# Design review: a minibinder for a DUF3010 protein

The target is a DUF3010 domain-containing protein from Gammaproteobacteria, possibly represented here by a single domain.

Target sequence: MRICAVDFKSNEANICLLESNQGLFEVPECRARKFTITDVASAEQIRNFQKQFAKLMEDYKVDKIVIRERPTKGKFAGSAAGFKMEAALQLIDGIEAEVFPSSEMKQSLKRNPIAVSLKEVGLKQFQEHAFMTACAYLSK

Starting minibinder, 86 residues: LTKAERGARLKSVRFVPYGDRVKAVIILSREGAGPLFAKIQIPRYPGQTLAQLLDAVIAELRKRPRDDARVLVRLLKEYKRRYGNQ

Folding the sequences together gives this model.
Amino acid sequence: MRICAVDFKSNEANICLLESNQGLFEVPECRARKFTITDVASAEQIRNFQKQFAKLMEDYKVDKIVIRERPTKGKFAGSAAGFKMEAALQLIDGIEAEVFPSSEMKQSLKRNPIAVSLKEVGLKQFQEHAFMTACAYLSK
Amino acid sequence: LTKAERGARLKSVRFVPYGDRVKAVIILSREGAGPLFAKIQIPRYPGQTLAQLLDAVIAELRKRPRDDARVLVRLLKEYKRRYGNQ
């Protein structure tokens, strides 16, 4: 099973591909590490983001999109831009986009600490939460 | 063996203790493909040597009827031969 994990931060969608086959994991090479929208009020920019993301999923044969859950209220609430992009991913035809609950992610990481560094698998620091989401989801 | 498994080389193996267990973290590299990794839990005992840790990981992998486990066992045996007497 190959997934694309998404961590929305501000107006950015940080991503990580991860594939699992019975406990052996691959971090596939991917031409993109993040997507950015500069004007989240622009329907054209949101539509283009959705189309580019869908193409990436198609090109890398991704089975599922897994989105890190964020609070909707309070000090640590996700941005409006992030939630608009999340909705755009959930509306992509031909692939499921799941919001991965924070409680399930926490429980999964407690049972199975990642213990793998980003450098060891060729990922950038800004991809950390996307990688954590992917590992937690495929290890649940 | 798959193409990925035949071209894989052992990049690192690390042992991370937690509670009554140790997690072996195994990183493989491949030419022209993304890295692979595996995490194997084994029992923790006081005074475990590198050779004993590697033997426990190999024993755990041999419970798995898969070709990728065979590649890992081969690479870990070679690693033990090189470093396990230190």

The site spans two stretches of the target. One runs from L18 to V27, through two strands and a connecting loop. The other runs from K110 to G122, mixing helix and loop, with helical F131 and C135 nearby.

All structures and outcomes here are computed predictions, untested by experiment. Each variant is made from and compared with the incumbent, the best design so far, and its mutations carry forward only if it takes that place.

## Variant 1: A33V and F37E

Binder A33 has no stable contact, while F37 pairs backbones with target F25 and packs against target L18, F25, V27, V116, V121 and F131. In predicted binding, the pair is a large step backward. No reliable pose emerges. A charge among hydrophobic residues is the likely cause, though neither mutation is isolated.

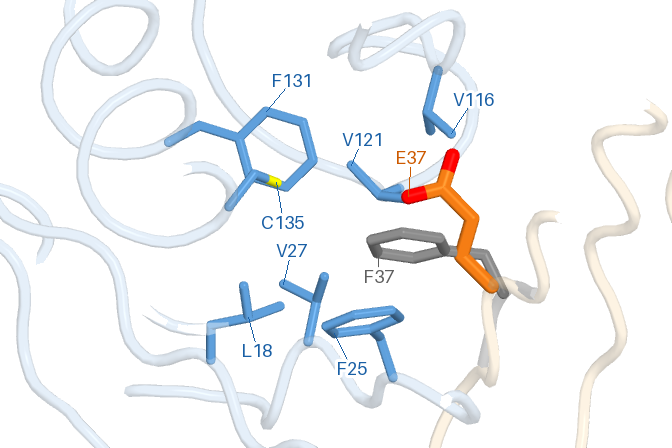
F37E laid onto the earlier pose, with the old side chain gray, the new one orange, and target residues including F25, V116 and F131 blue. Here and below, any dashes link polar atoms that lie close in one sampled model; some don't hold up in repeat predictions, and the text doesn't count them.

## Variant 2: R14E

Binder R14 hydrogen-bonds to the backbone of target A115 and forms a salt bridge with target E120. As modelled, R14E renders the binder far less sticky. Glutamate only grazes A115, and packing on target L24 and V27 recedes. Replacing a hydrogen-bond donor with an acid near E120 probably unsettles the interface.

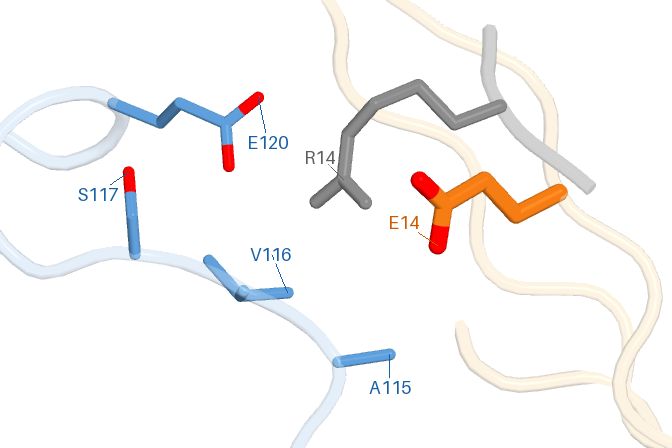
R14E beside target A115, V116, S117 and E120.

## Variant 3: F37L

Leucine replaces binder F37 in the hydrophobic cluster around target F25. Per the model, this probably impairs recognition. Leucine keeps the backbone pairing but packs against F25 alone, and new contacts elsewhere with target R111 and E120 do not compensate. It appears too small to span the cluster.

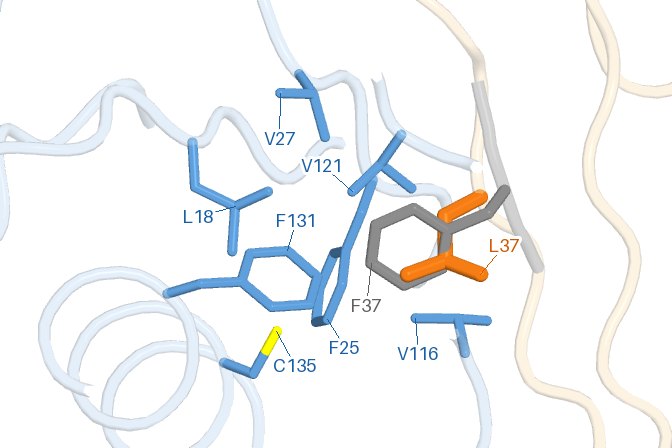
F37L among target L18, F25, V116, V121 and F131.

## Variant 4: I27R and K39L

Binder I27 rests on target V116 and E120, while binder K39 hydrogen-bonds to target N112 and the P113 backbone. The pair seems to help predicted binding and becomes the incumbent. R27 forms a salt bridge with E120, L39 brushes target G23 and P113, and the binder's G34 backbone bonds to target E26. Neither mutation can be credited alone.

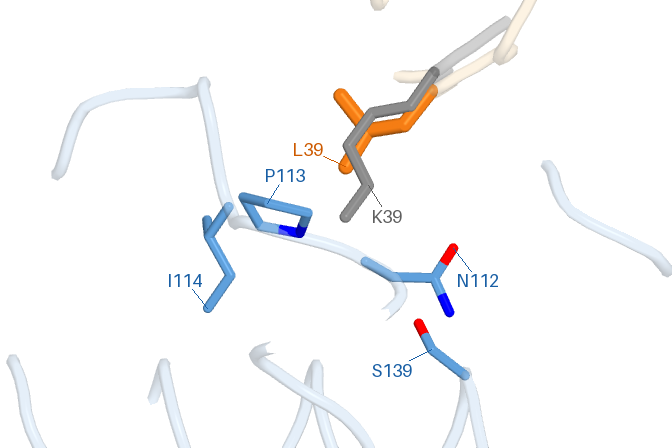
K39L near target N112, P113 and I114.

## Variant 5: F37I

Isoleucine replaces binder F37, which now contacts target L18, F25, V116, V121 and F131. Computed binding falls far behind the incumbent's, and the binder cannot be placed with confidence. Hydrophobicity alone seems insufficient without the ring's reach and shape.

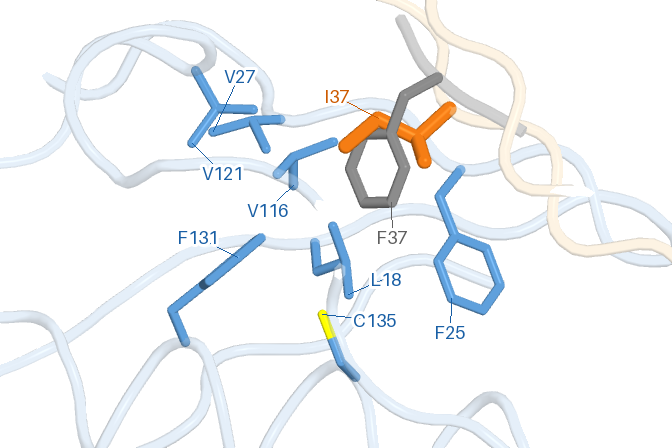
F37I with target L18, F25, V116, V121 and F131.

## Variant 6: F37I and R66H

This variant changes binder F37, in the hydrophobic cluster, and R66, which lies against target Q22. The modelled binder is far less sticky and has no dependable pose. F37I does as much by itself, so little can be said about histidine.

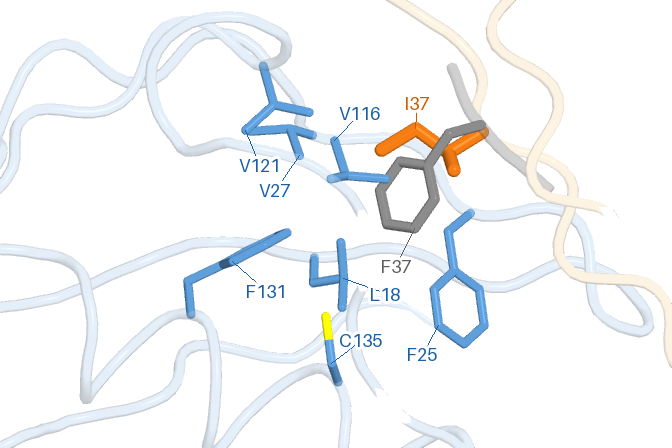
F37I facing target residues including F25, V27 and F131.

## Variant 7: E60A and R66P

Binder E60, in the first helix, has no lasting target contact, and loop residue R66 touches target Q22. Per the model, the pair probably leaves recognition intact, and the incumbent stays. A60 remains uninvolved and P66 still meets Q22, suggesting that this contact needs no positive charge.

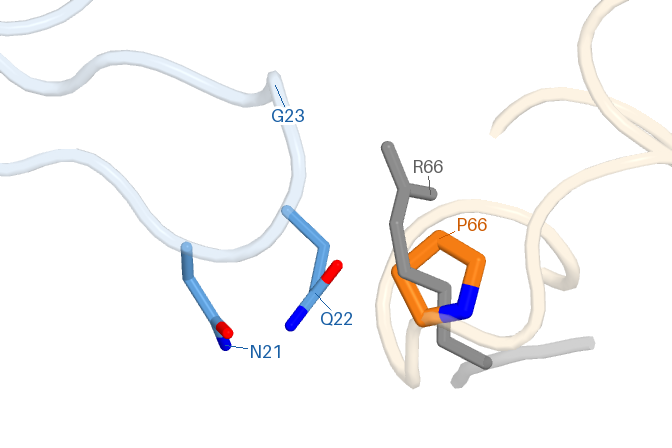
R66P beside target N21, Q22 and G23.

## Variant 8: R14I and R66T

Binder R14 engages target A115 and E120, and binder R66 leans on target Q22. The pair seems to hurt predicted binding. T66 retains Q22, but I14 has no steady partner and binder V25 loses A115. The missing polar bonds at position 14 are the likelier cause.

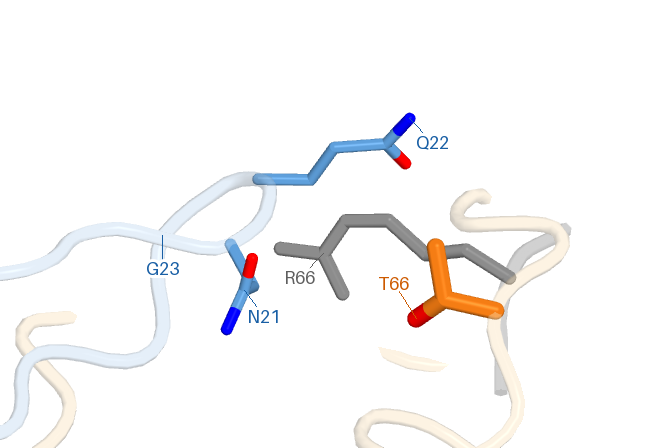
R66T beside target N21, Q22 and G23.

## Variant 9: L28W

Binder L28, on the second strand, packs against target L24. In predicted binding, L28W is an improvement and is carried forward. Tryptophan keeps L24 as binder L36 and D68 release it, and binder R64 and R66 gain contact with target Q22 and N21, respectively. The larger ring may help seat this target loop differently.

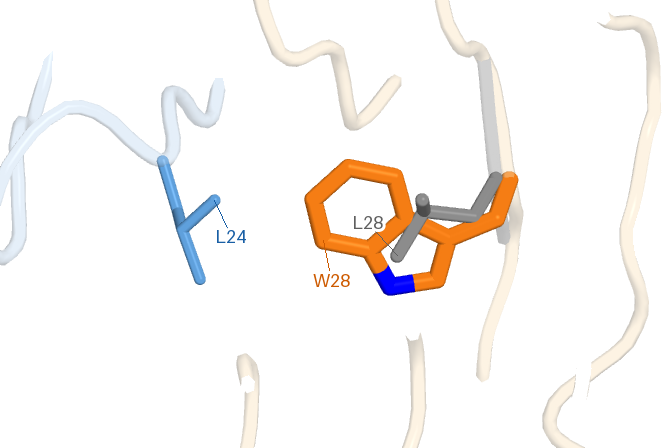
L28W with target L24.

## Variant 10: R27L

Binder R27 both packs and forms a salt bridge with target E120. R27L leaves the modelled binder about as sticky as before and is not kept. Leucine preserves the packing, while binder L39 gains a backbone bond to target G23 and contact with target F25. The salt bridge appears dispensable, or at least replaceable.

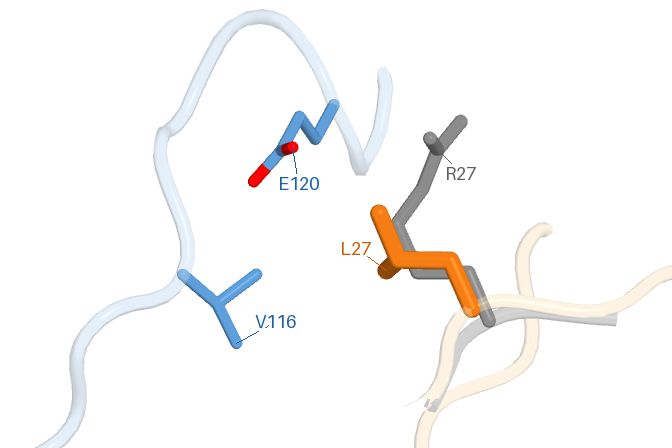
R27L next to target V116 and E120.

## Variant 11: Y18Q

Binder Y18 rests against target P113. Per the model, Y18Q probably leaves recognition unchanged, and tyrosine stays. Glutamine also reaches P113, although binder K23 stops packing there. An aromatic ring seems unnecessary for this contact.

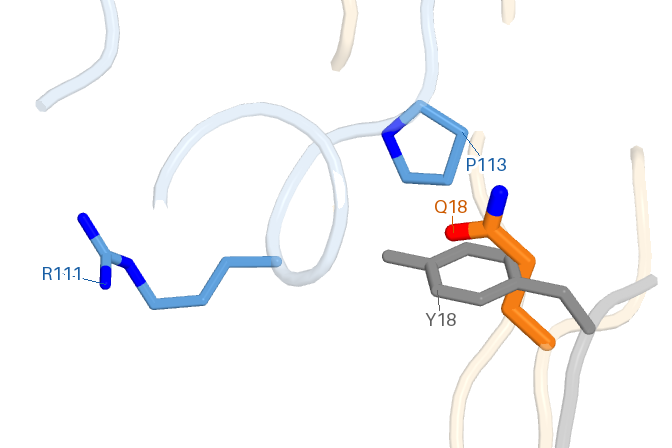
Y18Q near target R111 and P113.

## Variant 12: P65I

Binder P65 only skims target Q22. P65I seems not to matter for predicted binding and is set aside. The I65 backbone hydrogen-bonds to Q22, but such a bond may be worth little where water can compete.

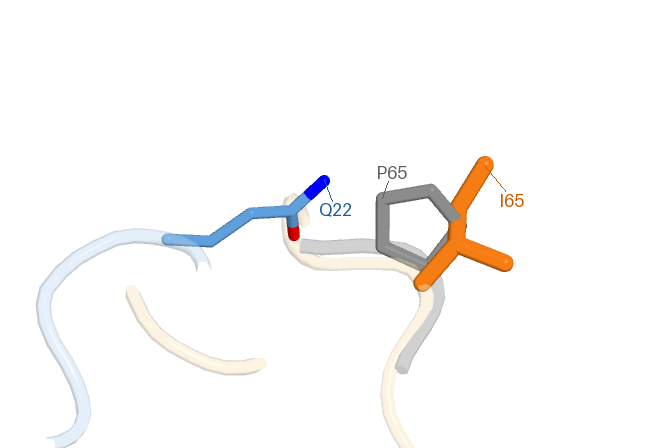
P65I with target Q22.

## Variant 13: F37V

Valine replaces binder F37, which bridges target F25 and its hydrophobic neighbours. In computed binding, this is a large step backward, with no trustworthy pose. The short, branched side chain presumably cannot fill the ring's space.

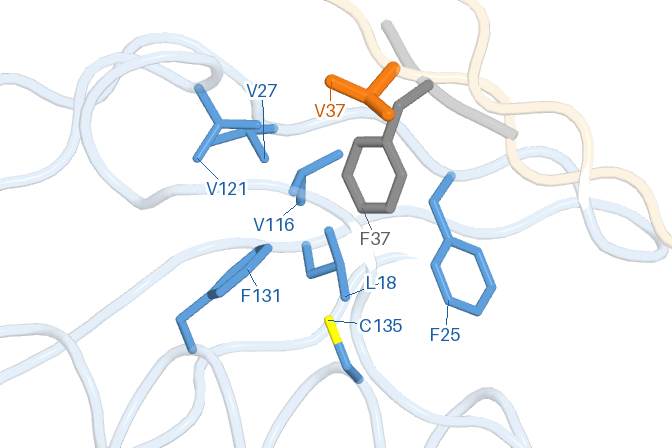
F37V among target L18, F25, V116, V121 and F131.

## Variant 14: R66V

Binder R66 now lies against target N21 and Q22. R66V renders the modelled binder stickier, making this the incumbent. Valine keeps both contacts, and binder K23 replaces binder Q41 in bonding to target N112. A less flexible side chain may help, but the contacts do not clearly explain the gain.

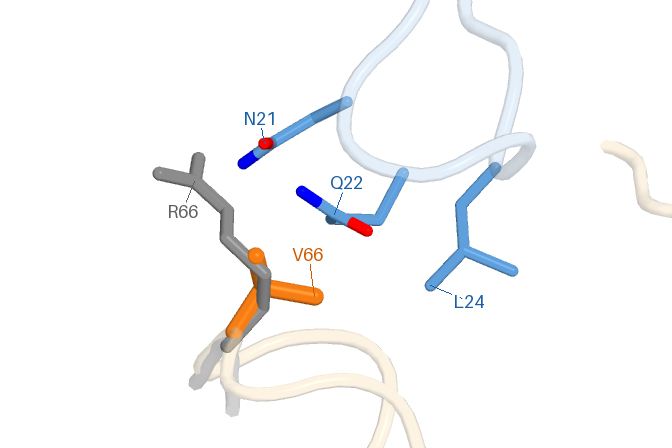
R66V beside target N21, Q22 and L24.

## Variant 15: Y18L and L72H

Binder Y18 touches target P113 and now bonds to the target K110 backbone, while binder L72 grazes target L24. Per the model, the pair probably impairs recognition. The new leucine keeps P113 without the K110 bond, and H72 meets L24 as binder W28 loses it. Binder K23 also releases target N112. Either mutation could be responsible.

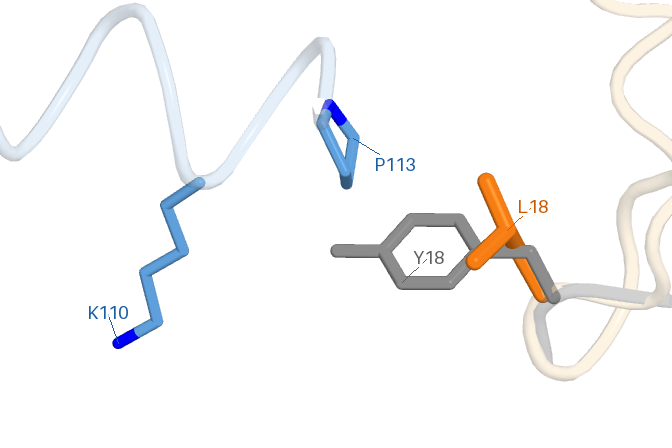
Y18L near target K110 and P113.

## Variant 16: R27E and L72G

Binder R27 pairs with target E120, and binder L72 sits just within reach of target L24. The combination seems to hurt predicted binding. E27 packs against E120, bringing like charges together, and G72 has no stable contact. Repulsion and a glycine-weakened second helix are both plausible causes.

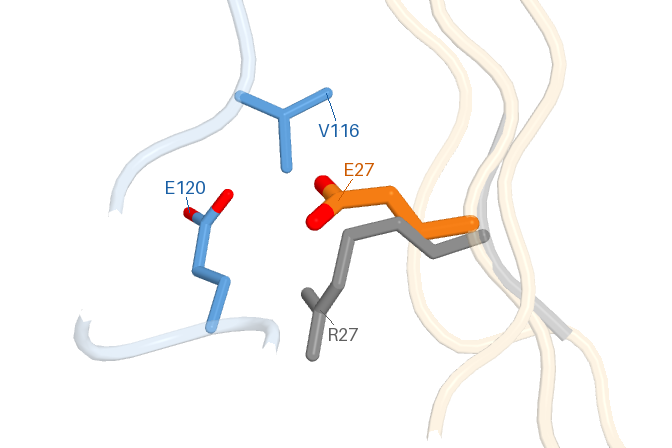
R27E next to target V116 and E120.

## Variant 17: L39W

Binder L39 lightly contacts the target loop from N112 to V116. In predicted binding, L39W is neither a gain nor a loss, so leucine stays. Tryptophan settles against target I114, A115 and V116, but binder K23 loses its bond to target N112 and its packing on target P113. These changes may cancel.

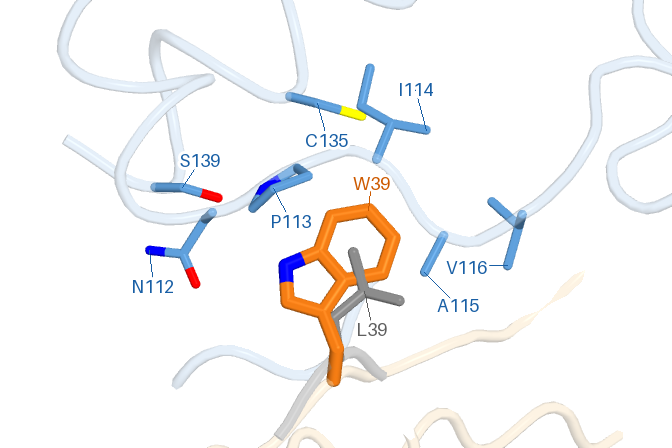
L39W along target N112, P113, I114, A115 and V116.

## Variant 18: R14E and F37R

Binder R14 bonds to the target A115 backbone, and binder F37 occupies the hydrophobic cluster. Together the mutations render the modelled binder far less sticky. The pose shifts, with R37 bonding to the backbones of target V27 and E120 and packing only on target V121. E14 sits near the like-charged E120. Both mutations probably contribute, given the earlier variants.

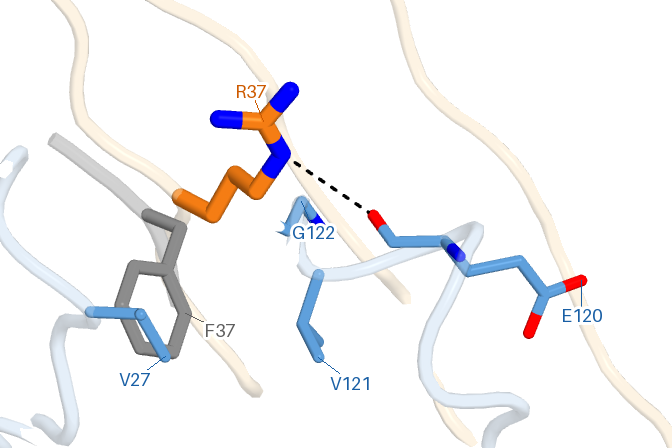
F37R with target V27, E120, V121 and G122, the old binder laid onto the new pose.

## The design with I27R, L28W, K39L and R66V

Variant 14 is the best overall. It ranks far above the start in predicted binding, and its interface is modelled with confidence.

Final sequence: LTKAERGARLKSVRFVPYGDRVKAVIRWSREGAGPLFALIQIPRYPGQTLAQLLDAVIAELRKRPVDDARVLVRLLKEYKRRYGNQ

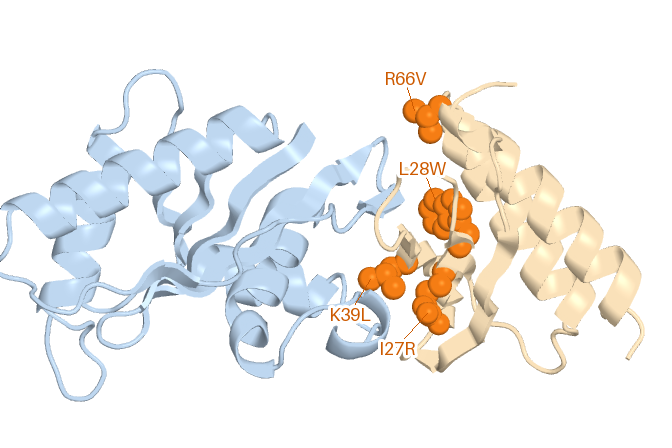
The final complex, with the target pale blue, the binder pale orange and side chains changed from the start as orange spheres.

## What this target wants

Above all, the predictions favor phenylalanine at binder position 37, on a strand paired with target F25, with the ring reaching target L18, V116, V121 and F131. They also favor arginine at binder position 14, donating a hydrogen bond to the target A115 backbone near acidic E120.

Around these anchors, they prefer binder W28 against target L24 and binder V66 against target N21 and Q22. Binder position 27 accepts arginine or leucine, 39 leucine or tryptophan, 18 tyrosine or glutamine, and 65 proline or isoleucine.

The predictions argue against aliphatic or charged replacements for binder F37 and against glutamate at position 14. Binder mutations R14I, R27E, Y18L, L72H and L72G also warrant caution, though each appears only alongside another mutation.